How does a small protein take hold of a surface that mixes greasy side chains with acidic ones, and is built largely from loops? It has to cover the nonpolar parts without leaving charges or backbone groups stranded away from water. That is the problem posed by this site on a bacterial SnoaL-like domain-containing protein.

Here is the target: MLSQQEISDRFEIQDLVFHYADLVDSKNIKALRETVFTDDAHIDYSAMGGSVGNVDETLEFLQASLTNELFPASQHLNANVQVHLDGDTATGRVMCFNPMLMAIADGQKQMFFLGLWYVDEYRRTGSGWRISRRTEEKSWVFNTPDFMTL

And here is our starting minibinder, 91 residues long: MEKMYRTSVELEVDPALVKSVVARAKDPEVLVPPMLQKLSGGRVRVYLFPYGIDPDAKEVEITVKLKDKDGNVLKERTKVFKVEDLEELTN

A model of the two together, with the target as the first chain:
Amino acid sequence: MLSQQEISDRFEIQDLVFHYADLVDSKNIKALRETVFTDDAHIDYSAMGGSVGNVDETLEFLQASLTNELFPASQHLNANVQVHLDGDTATGRVMCFNPMLMAIADGQKQMFFLGLWYVDEYRRTGSGWRISRRTEEKSWVFNTPDFMTL
Amino acid sequence: MEKMYRTSVELEVDPALVKSVVARAKDPEVLVPPMLQKLSGGRVRVYLFPYGIDPDAKEVEITVKLKDKDGNVLKERTKVFKVEDLEELTN
């Protein structure tokens, strides 16, 4: 039987990974720093063609890439959330189904789909649980544009 | 009325060493998301999608950096593009 603290922690971490999806899909990238990541977080999005680095470098990449002009629509459907608590730290594995609509040329748009996992470390801070380390793992891609190698 | 464009640059580098790519315009108001394409023959192509270019601008200067697994810059290229030569993406 989970304790009340363990139940709370699991819901908070689940809300955290759902909140991430809400922020990136709504293009509210600046809010990731204060509400999603620890100040010292390391993020490796390279398995899916993204940035590798600290929070500043990650947000710079996301702010440039996740725009309404380049990606008029996107969904990060986080599910199958596996969490292992260890006091004020935790590890997790989050499945993500990621439909993306991309502007490609001459007013044309192309929908493609990414299958991936987020492999996470979490830390309880004074402001709640945050992601301290995140690495993407590629599962599959479908219908990506020819100029996109993933 | 913001327009988005597409262009690309090629860089000579062993593609297996490239972990990530960063692109920035000289004008900080211009955002340039990059997309890496690995090629045969020791080359990569970086597609660039600049937007926010001043409507009166004739040129845009963009710097591309390729990084390895440790974050070291493997290759860097700066190129000045004529805006009239860029492919427009907006509808």
């Amino acid at each position: 039987m989970l304790s009340q603290q363990e139940i709370s922690d699991r819901f908070e971490i689940q809300d955290l990974v759902f909140h991430y999806a809400d922020l990136v899909d709504s293009k509210n990238i600046k809010a990731l720093r204060e509400t999603v990541f620890t100040d010292d977080a390391h993020i490796d999005y390279s398995a899916m063609g993204g940035s590798v680095g600290n929070v500043d470098e990650t947000l710079e990449f996301l702010q440039a890439s996740l725009t309404n002009e380049l990606f008029p629509a996107s969904q990060h459907l986080n599910a199958n959330v596996q969490v292992h608590l260890d006091g004020d730290t935790a590890t997790g594995r989050v499945m993500c189904f990621n439909p993306m609509l991309m502007a490609i040329a001459d007013g044309q748009k192309q929908m493609f789909f990414l299958g991936l996992w987020y492999v996470d470390e979490y830390r309880r801070t004074g402001s709640g649980w945050r992601i301290s380390r995140r690495t993407e793992e590629k599962s599959w891609v479908f219908n990506t544009p020819d100029f996109m190698t993933l | 009325m913001e327009k988005m464009y597409r262009t690309s640059v090629e860089l000579e580098v062993d593609p297996a060493l490239v972990k990530s790519v960063v692109a920035r315009a000289k004008d900080p108001e211009v955002l340039v998301p990059p997309m890496l394409q690995k090629l045969s023959g020791g080359r990569v192509r970086v597609y660039l999608f600049p937007y926010g270019i001043d409507p009166d601008a004739k040129e845009v200067e963009i710097t591309v950096k390729l990084k390895d697994k440790d974050g070291n810059v493997l290759k860097e290229r700066t190129k000045v593009f004529k805006v009239e030569d860029l492919e427009e993406l907006t509808n």

Every structure here is computed, and the effect of each edit is estimated from the modelled interface rather than measured.

At the start, the binder's Met35 and Phe49 lie against a patch formed by the target's Leu70, Phe71, Met102, Phe147 and Met148. The binder's Lys19 and Arg24 pair with target acids. Each round edits the current lead, the best design so far, and is compared with it.

Round one makes P33A and Y51M, and is predicted to diminish binding. The binder's Pro33 rests against the target's Ala64, Ser65 and Leu70, while its Tyr51 grazes target Glu69. Alanine may cover less of that surface, but the variant cannot be placed reliably, and either edit could be responsible.

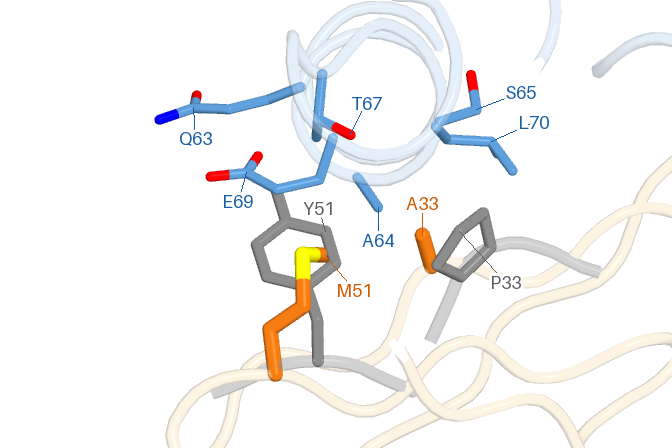
P33A and Y51M near target Ala64, Ser65, Glu69 and Leu70, with old side chains gray, new ones orange and target residues blue. Dashes in these pictures mark polar contacts in a single prediction; a bond that most other predictions lack is treated as absent in the text.

Round two, L89H alone, is predicted to be harmful. The binder's Leu89 leans on the target's Ile104 and Ala105 and shares a backbone hydrogen bond with its Gly107. Where histidine would settle is uncertain, but its polar ring plausibly suits those nonpolar neighbours less well.

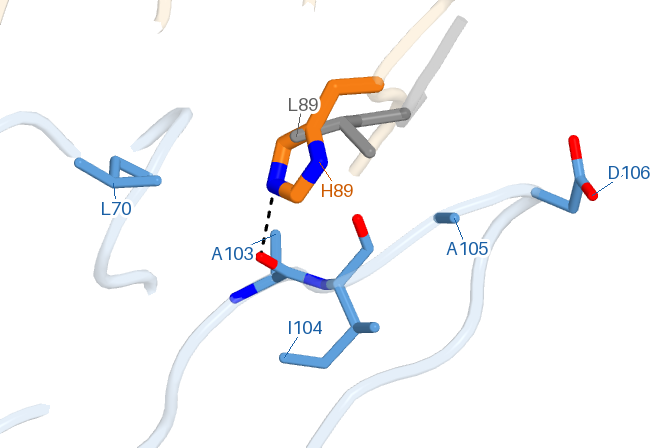
L89H beside target Ala103, Ile104 and Ala105.

In round three, K19W with N91T is predicted to diminish binding sharply. The binder's Lys19 forms a salt bridge with target Asp44, hydrogen-bonds to Ser46 and touches Val52, whereas its terminal Asn91 only brushes target Gly107. No dependable arrangement emerges, though the lost positive charge is a reasonable suspect.

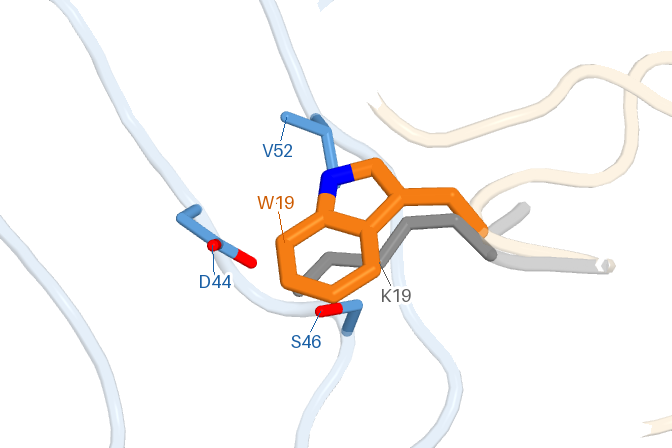
K19W, laid onto the earlier design's pose, with target Asp44, Ser46 and Val52.

Round four pairs R24K with N91Y, a combination predicted to be harmful. The binder's Arg24 makes a salt bridge to Glu60 on a target helix. Lysine keeps the charge with less reach, which might matter, but the new contacts are unresolved and the tyrosine could also contribute.

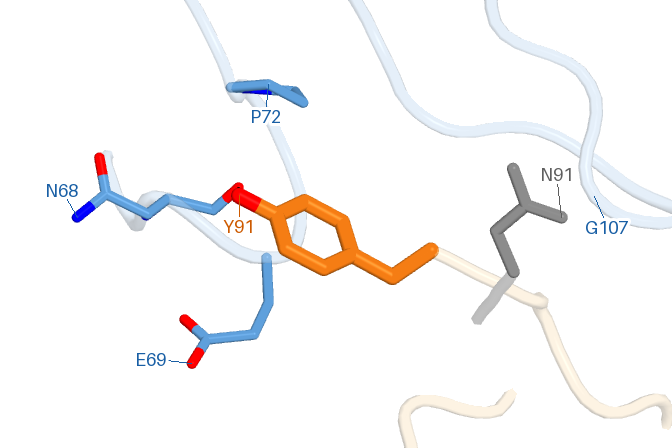
N91Y with target Asn68, Glu69, Pro72 and Gly107.

Next come L31Y and T90Y, and this fifth round is predicted to be very harmful. The binder's Leu31 skims target Gln63 and Ala64, and its Thr90 skims target Gly107. Bulky rings might crowd these margins, but such light contacts, with no trustworthy placement afterwards, explain little.

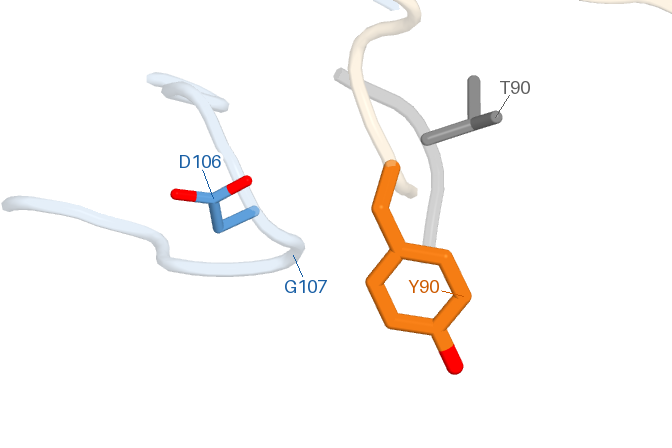
T90Y near target Asp106 and Gly107.

Round six, R24E with G52D, is predicted to diminish binding. Glutamate puts a negative charge where the binder had paired with target Glu60, so repulsion is plausible, although the geometry is uncertain. The binder's Gly52 has no lasting target contact, but replacing it could strain its loop.

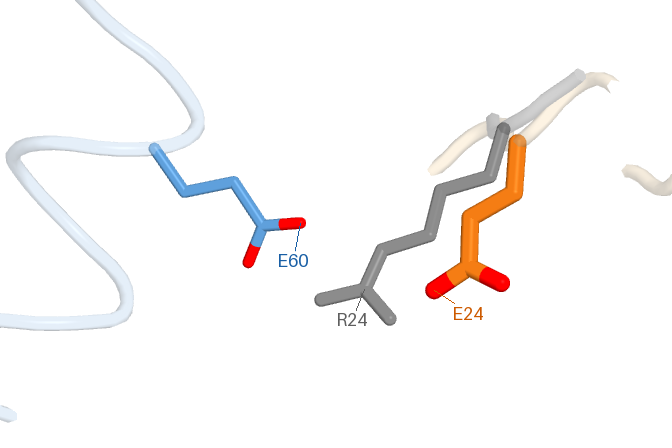
R24E and target Glu60.

For round seven, R6H and S20T together are predicted to diminish binding greatly. The binder's Arg6 sits at the fringe of target Ile104, Ala105 and Phe147, and its Ser20 just reaches target Gly50 and Val52. The variant has no clear placement, and these contacts do not account for the loss.

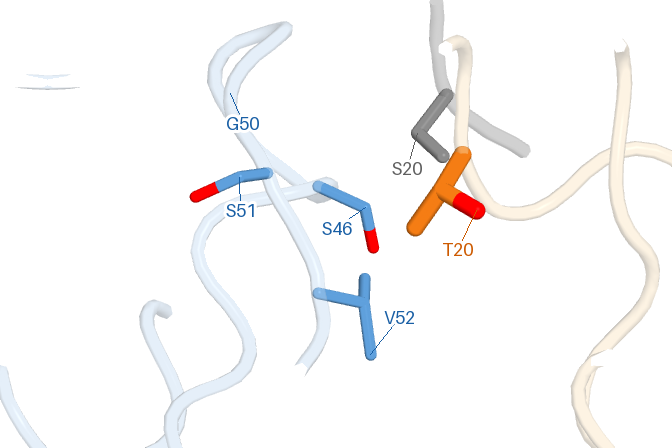
S20T beside target Gly50, Ser51 and Val52.

Round eight brings R6W and N91Y, which are predicted to be strongly harmful. Both put aromatic rings at lightly engaged binder positions, one by target Ile104 and Phe147, the other by Gly107. Nearby nonpolar surface apparently does not guarantee a ring a home, though we cannot tell where either lands.

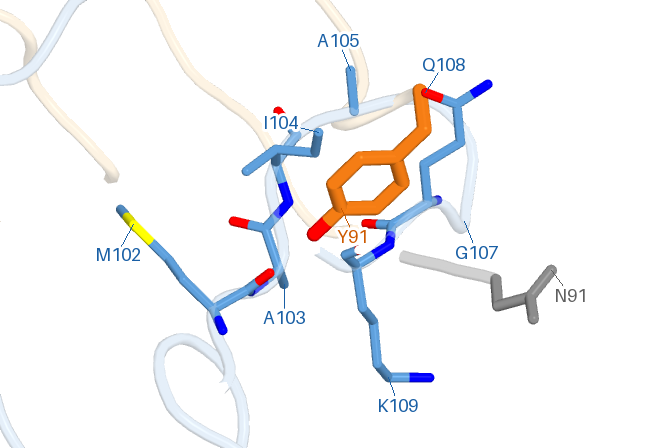
N91Y, laid onto the earlier design's pose, with target Gly107, Gln108 and Lys109.

In round nine, R6E plus T90V is predicted to be harmful. The binder reverses a charge near target Ile104 and loses a hydroxyl near Gly107, with no reliable view of the result. Every replacement of its Arg6 has accompanied a loss, hinting that arginine matters, but each came with another edit.

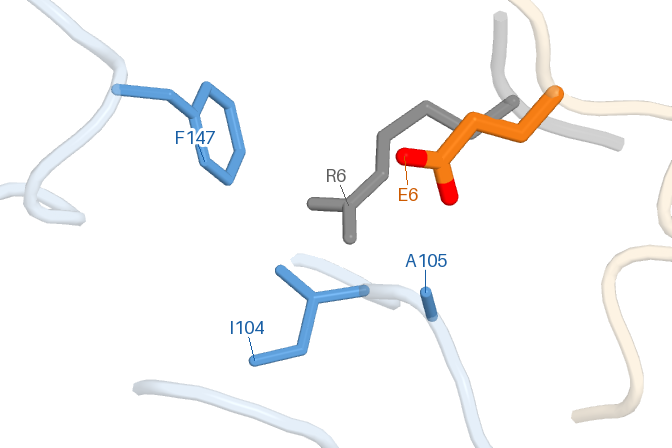
R6E near target Ile104, Ala105 and Phe147.

Round ten combines R24Y and M35Y, and is predicted to diminish binding severely. The binder's Met35 nestles among target Phe71, Met102, Phe147 and Met148, where a rigid, hydroxyl-bearing ring may fit less well than flexible methionine. The charge facing target Glu60 also disappears, and the uncertain model cannot separate these effects.

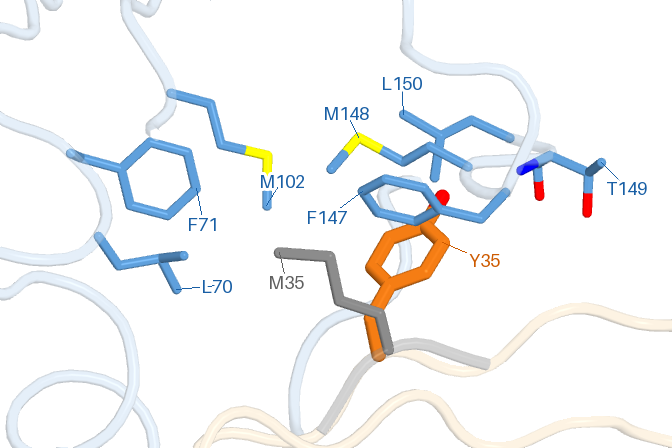
M35Y with target Phe71, Met102, Phe147 and Met148.

With K19E and N91S, round eleven is predicted to be very harmful. An acid replaces the binder's partner for target Asp44, while the other edit alters a glancing contact with target Gly107. The new contacts are unknown, but both replacements of binder Lys19 are consistent with a need for positive charge. Our starting design remains the current lead.

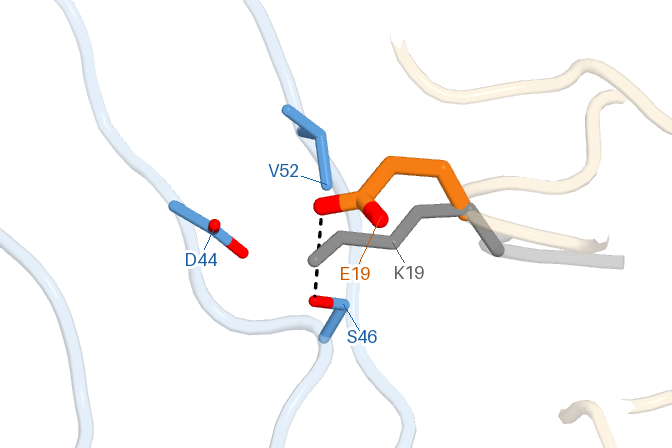
K19E beside target Asp44, Ser46 and Val52.

Round twelve makes M4L and T90V, and is predicted to boost binding greatly. The binder's Leu4 meets target Glu69 and Leu70 as methionine did, and its Val90 turns a passing contact with target Gly107 into a backbone hydrogen bond. Elsewhere, binder Arg6 gains a hydrogen bond to the backbone of target Ile104. Target Thr149 now bonds backbone to backbone with binder Leu36 and touches binder Lys38.

Leucine is less flexible than methionine, and valine favors strands, so the pair may seat the binder more firmly. We cannot divide the credit. Both edits carry forward into the current lead.

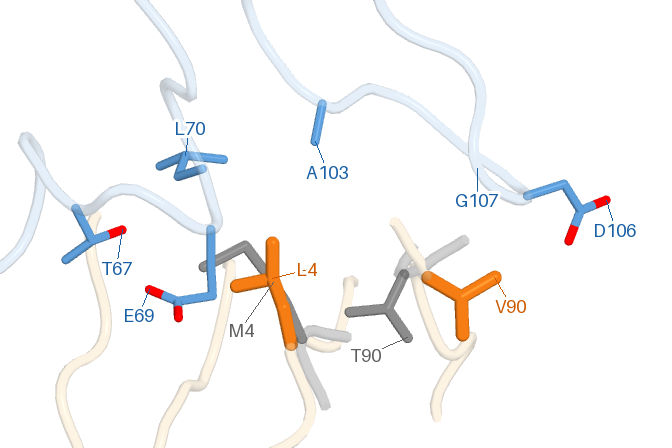
M4L and T90V with target Glu69, Leu70 and Gly107.

Round thirteen, L36D with E87A, is predicted to diminish binding sharply. The binder's Asp36 loses the backbone bond to target Thr149, its Gln37 slips off target Phe147, and its Lys38 lets go of Thr149. Binder Ala87 gives up only faint contact with target Ala105 and Asp106. Aspartate is a poor strand former and may unsettle this stretch, although that is not tested alone. Neither edit is kept.

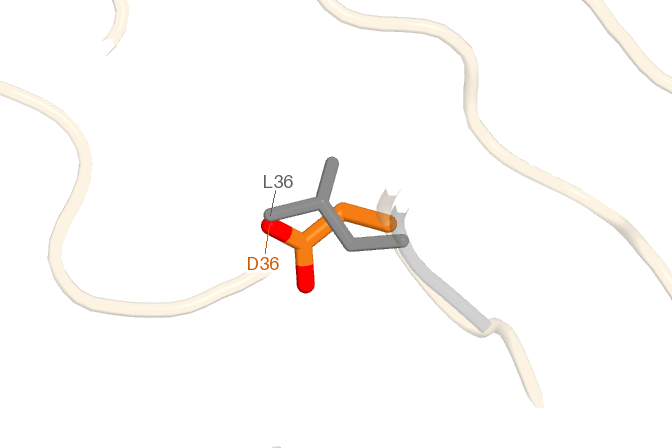
L36D, with no target residue close enough to be drawn.

In round fourteen, the single edit S20E is predicted to be helpful. Where serine hardly reached the target, the binder's Glu20 lies along target Ser51 and Val52 and hydrogen-bonds to the Val52 backbone. The longer side chain probably brings an acceptor within reach of that loop. This becomes the current lead.

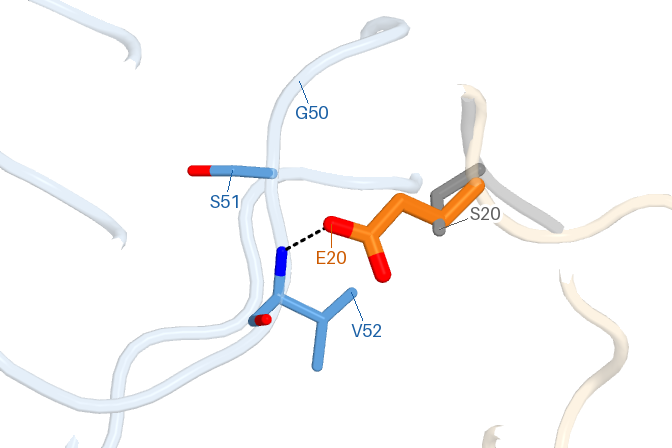
S20E beside target Gly50, Ser51 and Val52.

Round fifteen tries Y47E, which is predicted to be harmless, leaving binding about the same. The binder's Glu47 touches target Phe147 just as tyrosine did, suggesting that the ring is dispensable. Binder Arg6 and Leu89 pick up contacts with target Phe147 and Ala103, respectively, without net benefit. The current lead keeps its tyrosine.

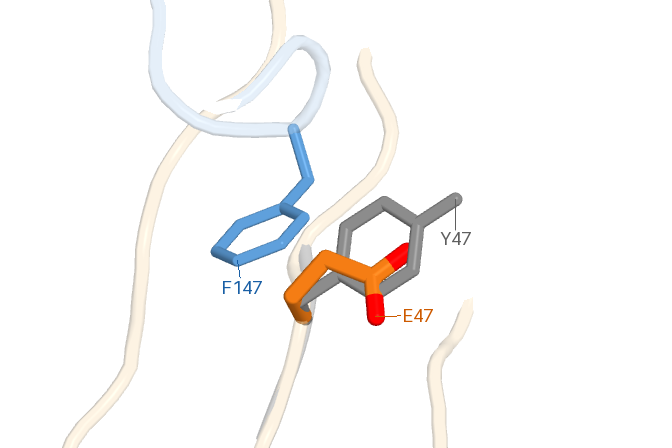
Y47E and target Phe147.

L36Q and Q37L, in round sixteen, are predicted to leave binding essentially unchanged. The binder's Gln36 preserves the backbone bond to target Thr149, so that bond does not require leucine. Its Leu37 still meets target Phe147 but loses glutamine's hydrogen bond to the Asp146 backbone. The effects may be small or may cancel, and neither edit is retained.

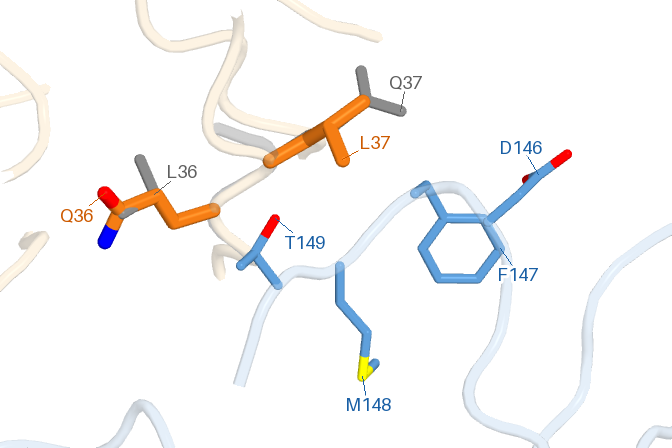
L36Q and Q37L near target Asp146, Phe147 and Thr149.

Round seventeen makes E2D and P33A, a pair predicted to boost binding. The binder's Asp2 brushes target Glu69, where glutamate had no persistent contact. Its Ala33 keeps target Ser65 but gives up Ala64 and Leu70. These contacts do not explain the gain. P33A accompanied a loss in round one, so its companion edit or the surrounding sequence presumably matters. Both edits are kept.

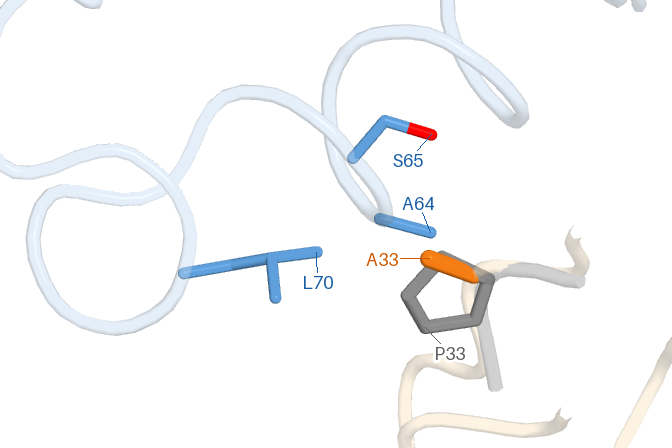
P33A beside target Ala64, Ser65 and Leu70.

The best design overall therefore carries E2D, M4L, S20E, P33A and T90V. Its interface is confidently modelled, and it is predicted to bind far better than the start.

Here is its sequence: MDKLYRTSVELEVDPALVKEVVARAKDPEVLVAPMLQKLSGGRVRVYLFPYGIDPDAKEVEITVKLKDKDGNVLKERTKVFKVEDLEELVN

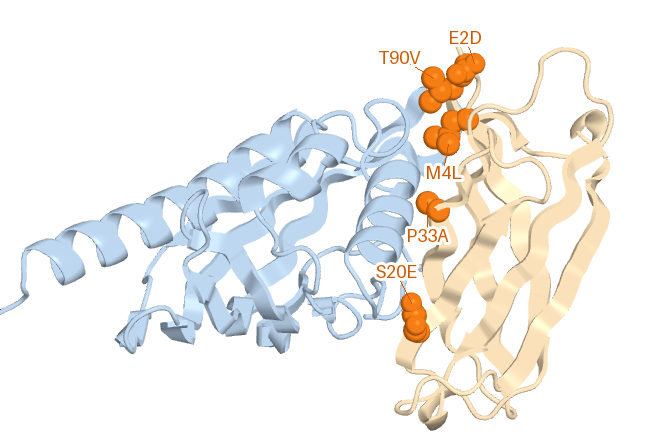
The whole final complex, target pale blue and binder pale orange, with side chains that differ from the start as orange spheres.

So what does this target want? The predictions favor a nonpolar centre, with binder Met35 and Phe49 against the patch around target Met102 and Phe147. They favor aliphatic side chains around it: binder Leu89 at target Ala105, and binder Leu4 and Val90, supported only as a pair.

On the polar side, they favor binder Lys19 and Arg24 opposite target Asp44 and Glu60, and long hydrogen-bonding side chains, binder Glu20 and Arg6, reaching the target backbone at Val52 and Ile104. Of these, only Glu20 is tested alone. Binder position 36 appears to need a residue that preserves backbone pairing with target Thr149, while position 47 accepts tyrosine or glutamate.

The predictions argue against histidine at binder position 89. More tentatively, because those edits come in pairs, they argue against replacing the binder's Arg6, Lys19 or Arg24, putting aspartate at 36, or adding bulky aromatic rings at Met35 or around the rim.